# Fitting a nanobody to a charged patch on a mercury transporter

How does a protein grip a surface crowded with lysines? Each offers a positive tip that likes water and a hydrocarbon stem that can be buried. On this mercury transporter from Campylobacter, lysines mingle with glutamates and a few hydrophobic residues across a helix and nearby strands.

Target sequence: MKKLFLSFLCLSSFVLADQTYYLNVKNMNCGGCARNIEKLSNTVATVISMNYDLQTKDVNLTIKDNDDIKKVLNIIEEKGYKVKLKD

Starting nanobody: QVQLVESGGGLVQAGGSLRLSCAASGATDDLLSVTWFRQAPGKEREFVAAVSLQLPYTTYLPSVKGRFTISRDNAKNTVYLQMSSLKPEDTAVYYCGGSELYFARREKRIDYWGQGTQVTVSS

All structures and binding outcomes here are computed predictions, not measurements. Each variant is built from the best design so far, called the reference, and compared with it. Target residues are always labelled as such, and the rest belong to the nanobody, whose binding loops are CDR1, CDR2 and CDR3. Numbering is sequential along each chain and follows no antibody scheme.

## 1. L101V

Is binding up, down or flat after L101V?

Prediction: Sharply down.

L101 in CDR3 rests against target E77 and K82. With valine, the model finds no reliable way to seat the nanobody. Valine is also hydrophobic, but it branches next to the backbone, which may distort the loop. The starting design remains the reference.

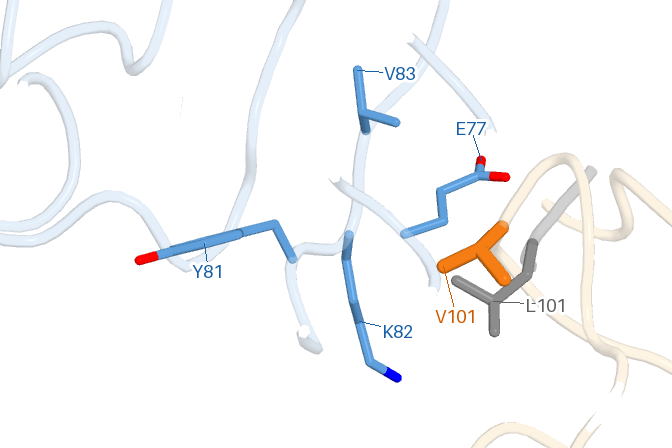
L101V, with the old side chain in gray, the new one in orange, and target E77, Y81, K82 and V83 in blue. These views use one predicted model apiece and draw its polar contacts as dashes; a bond that most other predictions lack is treated as absent in the text.

## 2. L32Y+P56W+L101K

Would L32Y+P56W+L101K be a gain or a loss for binding?

Prediction: A large loss.

In the reference, L32 in CDR1 leans on target K84, P56 in CDR2 grazes target K70, and L101 meets target E77 and K82. Adding two bulky rings and a positive charge near these lysines leaves no convincing complex. No single edit can be blamed, and none is kept.

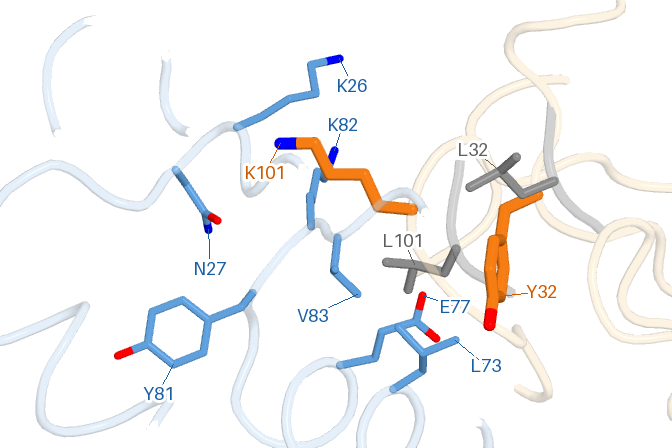
L32Y and L101K overlaid on the reference pose, with target residues including K26, E77 and K82.

## 3. L32Y

Does L32Y alone tighten or loosen the modelled complex?

Prediction: It loosens it greatly.

This edit is enough to make the binding arrangement uncertain. The space beside target K84 may suit leucine but not a longer, rigid ring with a polar tip. L32 stays.

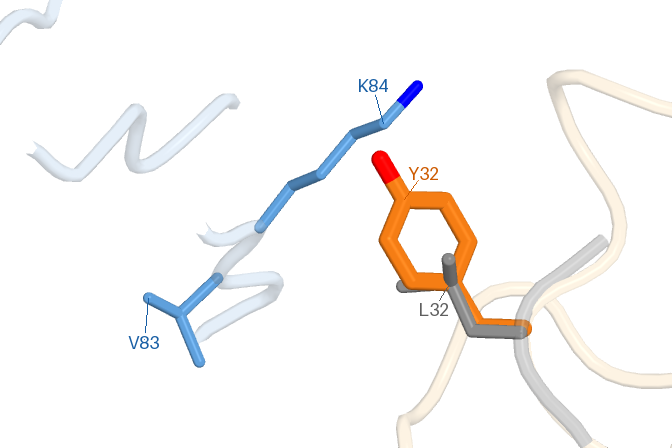
L32Y overlaid on the reference pose beside target V83 and K84.

## 4. D30K+L32Q+F103V

Weaker or stronger: the binder with D30K+L32Q+F103V?

Prediction: Much weaker.

D30 in CDR1 forms a salt bridge, a pairing of opposite charges, with target K84. F103 in CDR3 lies across target K70, L73 and N74 on the helix. The variant reverses the charge at 30, makes position 32 polar and removes the ring at 103. Any of these could explain its failure to settle on the target, and all are dropped.

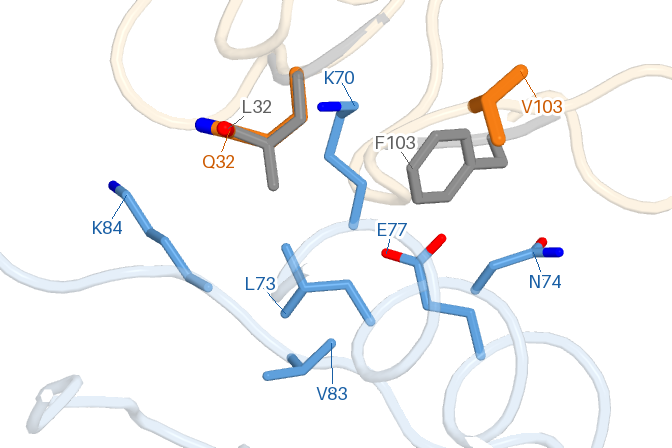
F103V and L32Q overlaid on the reference pose, with target residues including K70, L73, N74 and K84.

## 5. L55V+L101N+F103Y

Does L55V+L101N+F103Y bind better or worse than the reference?

Prediction: Far worse.

L55 in CDR2, which touches target K70, gets shorter, while two hydrophobic CDR3 side chains facing the helix gain polar groups. No dependable pose emerges. Burying polar groups without partners may be costly, though these edits cannot be separated. The reference holds.

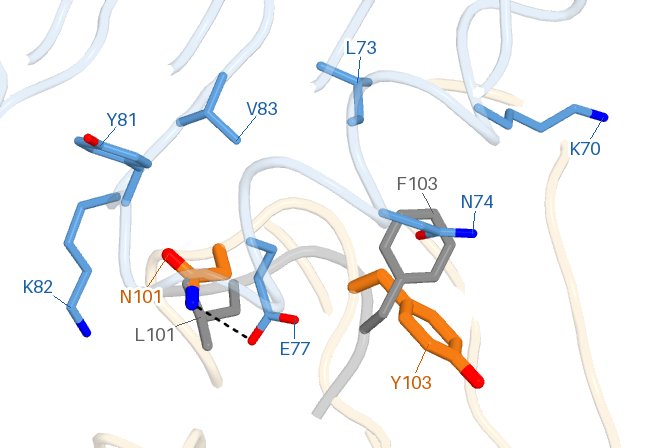
L101N and F103Y, with target residues including L73, N74, E77 and K82.

## 6. E100M

How does E100M alter the interaction?

Prediction: It is greatly diminished.

E100 in CDR3 pairs with target K26. Methionine has similar reach but no charge, and the nanobody's placement becomes doubtful. The acid therefore seems to matter here, and E100 is retained.

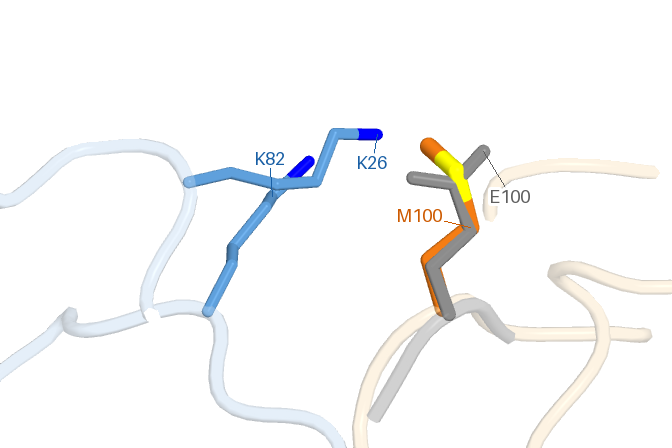
E100M overlaid on the reference pose near target K26 and K82.

## 7. D29L+F103L

After D29L+F103L, is binding up, down or flat?

Prediction: Far down.

D29 in CDR1 only brushes target K84, whereas F103 covers part of the helix and hydrogen-bonds through its backbone to target E77. The variant has no clear binding mode and is discarded. Losing the ring is the likelier cause, but this pair cannot establish that.

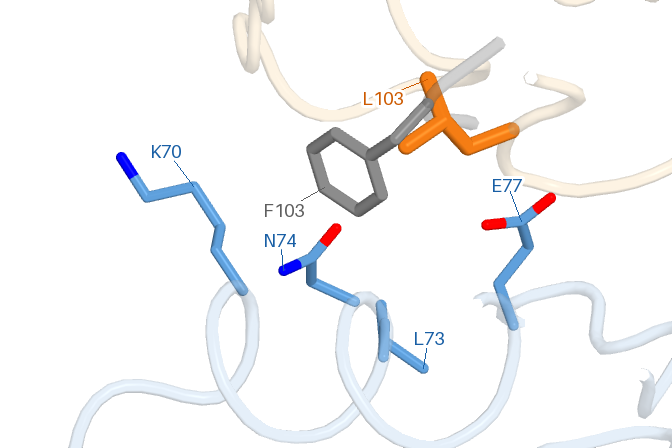
F103L beside target K70, L73, N74 and E77.

## 8. L101G

Is L101G a gain or a loss?

Prediction: Neither one.

Glycine gives up leucine's packing against target E77 and K82, keeping only a faint touch on the former. Since removing the side chain costs much less than installing valine, loop shape may matter more here than hydrophobic bulk. With no gain, the reference keeps L101.

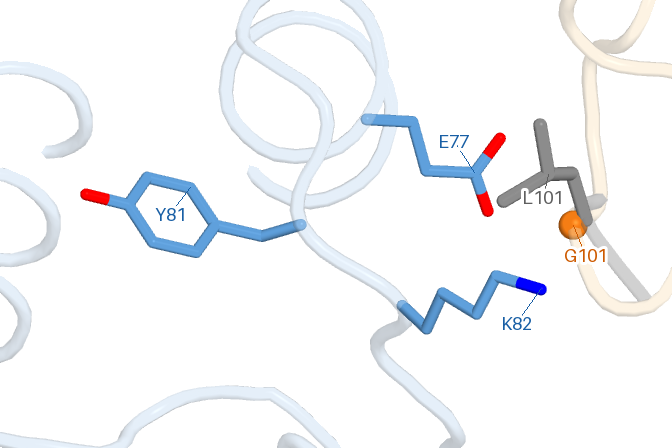
L101G beside target E77, Y81 and K82.

## 9. R109K

In the model, does R109K tighten or loosen the complex?

Prediction: It tightens it.

R109 in CDR3 skims target E77, E78 and G80, and lysine skims just the two glutamates. These light contacts do not explain the gain. Elsewhere, D30 picks up a salt bridge to target K26, so the effect may be indirect. R109K joins the reference.

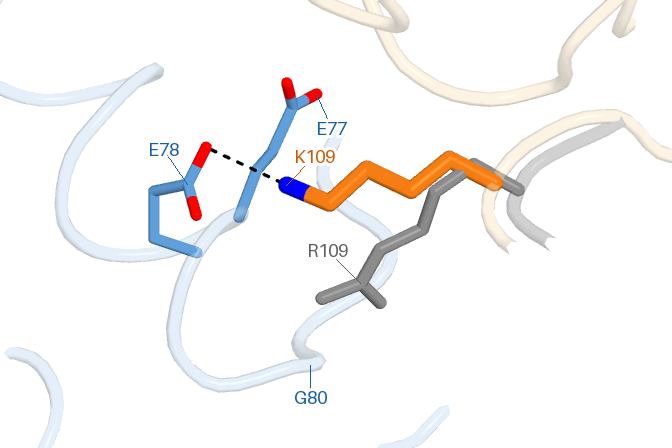
R109K near target E77, E78 and G80.

## 10. P56E+F103Y+R106K

Is the binder weaker or stronger with P56E+F103Y+R106K?

Prediction: Much weaker.

In this reference, P56 has no lasting contact, F103 sits on the helix, and R106 in CDR3 pairs with target E78. The variant cannot be placed reliably and is set aside. F103Y also appears in variant 5, which casts suspicion on its added hydroxyl, but other edits accompany it both times.

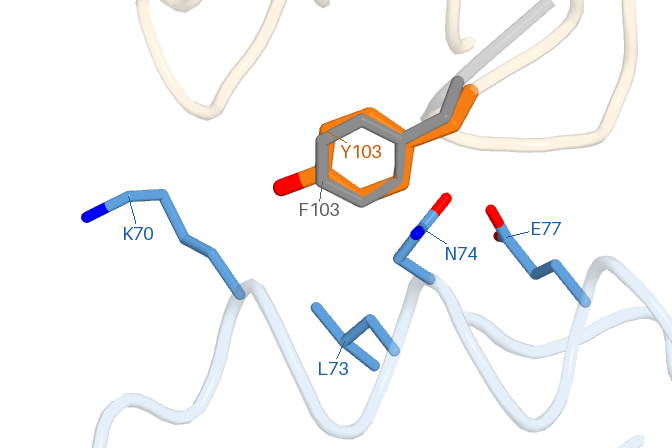
F103Y beside target K70, L73, N74 and E77.

## 11. L101G with K109 in place

Does L101G bind better or worse than the current reference?

Prediction: Worse.

Again, packing against target E77 and K82 dwindles to a graze of the glutamate. The contacts do not reveal why this now carries a cost, but an edit's effect can depend on the surrounding sequence. L101 stays.

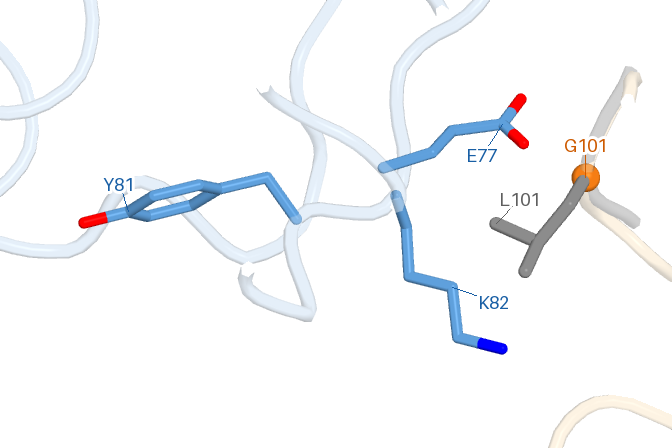
L101G with target E77, Y81 and K82.

## 12. D29S+D30W+Q54E

What does D29S+D30W+Q54E do to the interaction?

Prediction: It enhances it.

D30's salt bridges to target K26 and K84 give way to a tryptophan spread over target N24, K26, K82, V83 and K84. Position 29 goes from brushing target K84 to making a backbone hydrogen bond with it, while position 54 in CDR2 still has no stable contact. E100 gains packing against target K82, and Y102 in CDR3 loses its packing against target E77.

A broad ring covering lysine stems plausibly repays the lost charge pairs, although no edit is tested alone. All three are carried forward.

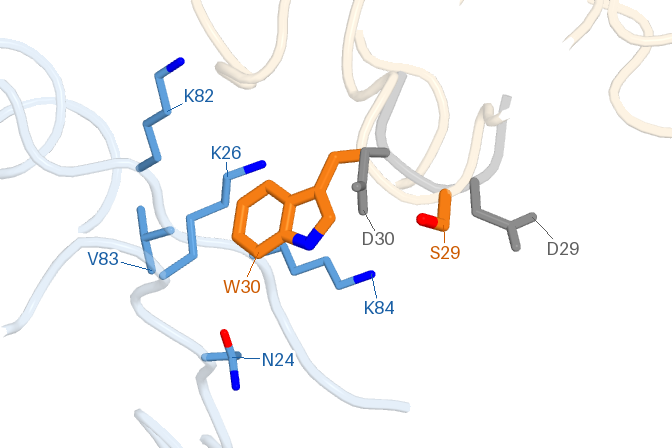
D30W and D29S with target N24, K26, K82, V83 and K84.

## 13. L55W+R106K+K109R

Does L55W+R106K+K109R tighten or loosen the modelled complex?

Prediction: It loosens it.

Tryptophan presses on target K70, L73 and L85, which L55 only grazes in this reference. Meanwhile, positions 106 and 109 both lose salt bridges to target E78, and R109 instead hydrogen-bonds to the backbone of target E77. The cause is unresolved, but extra packing does not guarantee a gain. The reference is unchanged.

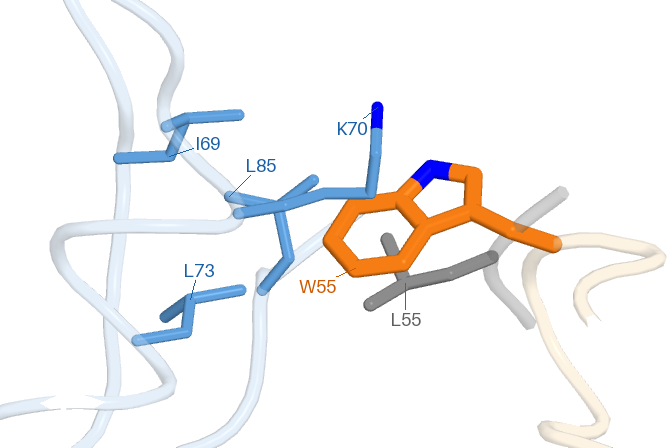
L55W beside target I69, K70, L73 and L85.

## 14. F103L

Weaker or stronger: the binder with F103L alone?

Prediction: Far weaker.

Leucine loses the packing against target K70, L73 and N74, and the backbone hydrogen bond to target E77 fades to a light touch. Y102 regains packing on that glutamate without making up the loss. This helix appears to need phenylalanine's broad, flat face, so F103 remains.

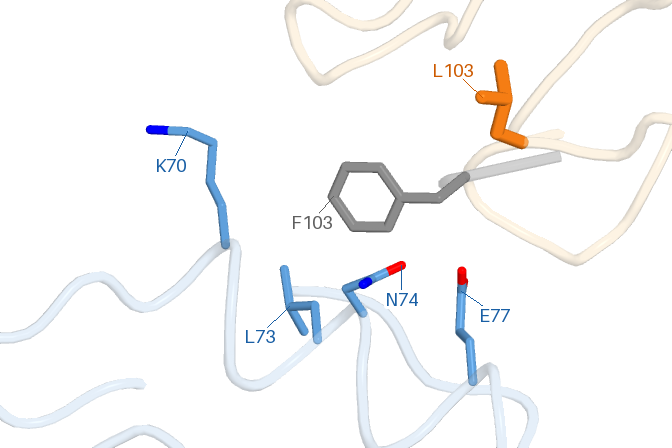
F103L with target K70, L73, N74 and E77.

## 15. R106Y

Up, down or flat: binding after R106Y?

Prediction: Roughly flat.

The salt bridge to target E78 disappears, and tyrosine makes no lasting contact in its place. That bridge may be worth little, as is common where water competes for the charges. The reference keeps R106.

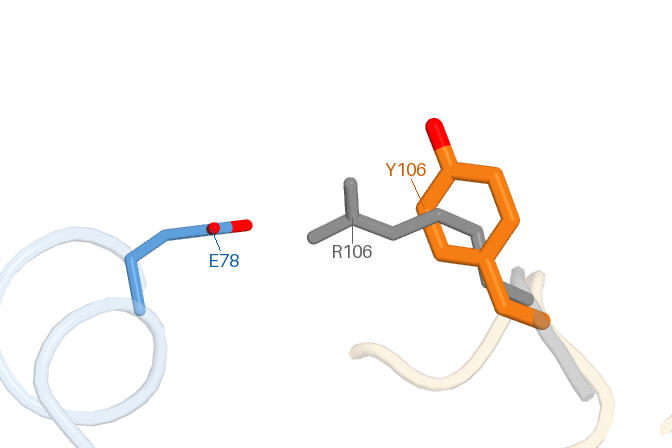
R106Y and target E78.

## 16. V34I+K109Q

Would V34I+K109Q be a gain or a loss?

Prediction: A gain.

Glutamine gives up K109's salt bridge to target E78, and position 34 in CDR1 has no persistent target contact before or after. The contacts leave this gain unexplained. Better internal packing or less positive charge near a lysine-rich surface might contribute. Both edits enter the reference.

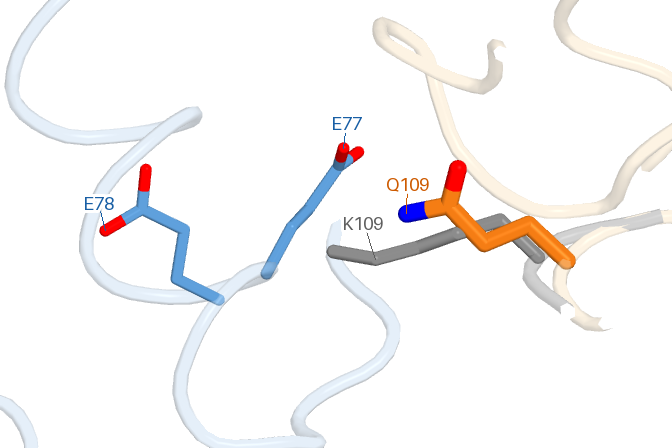
K109Q with target E77 and E78.

## 17. P56Q

Does P56Q bind better or worse than the reference?

Prediction: Better.

Proline's faint contact with target K70 vanishes, but its neighbours engage: L55 settles against target L73, and Y57 against target K70. Removing proline's backbone constraint may let CDR2 fit the helix more closely. D111 in CDR3 loses its salt bridge to target K82, yet the balance is favorable and P56Q is kept.

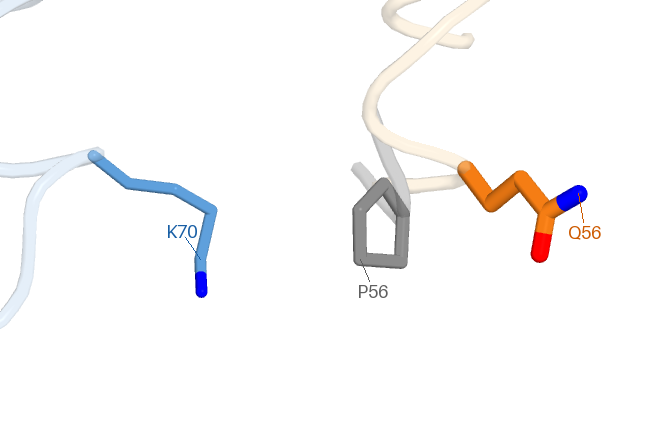
P56Q and target K70.

## What this target wants

The best design carries D29S+D30W+V34I+Q54E+P56Q+R109Q. It has a confidently modelled interface and is predicted to bind far better than the starting nanobody.

Final sequence: QVQLVESGGGLVQAGGSLRLSCAASGATSWLLSITWFRQAPGKEREFVAAVSLELQYTTYLPSVKGRFTISRDNAKNTVYLQMSSLKPEDTAVYYCGGSELYFARREKQIDYWGQGTQVTVSS

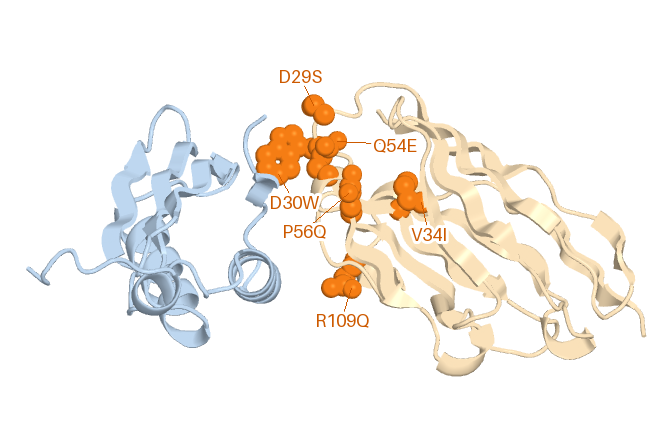
The final complex, with the target in pale blue, the binder in pale orange and side chains that differ from the start as orange spheres.

The predictions favor an intact CDR3 core at positions 100 to 103. E100 supplies an acid for target K26 and K82, L101 rests on target E77, and F103 lays a nonpolar ring on the helix. Y102, never edited, spans target L73 and K84 and hydrogen-bonds to target E77 and L85.

Around that core, they favor leucine at 32 and a broad tryptophan at 30 over the target's lysine stems, as introduced alongside S29 and E54. In CDR2, glutamine is preferred to proline at 56, with L55 and Y57 doing the packing. Salt bridges to target E78 look individually dispensable.

The models argue against shrinking F103 to leucine, replacing E100's acid with a hydrophobic side chain, and placing tyrosine at 32 or valine at 101. Glycine at 101 is neutral at best.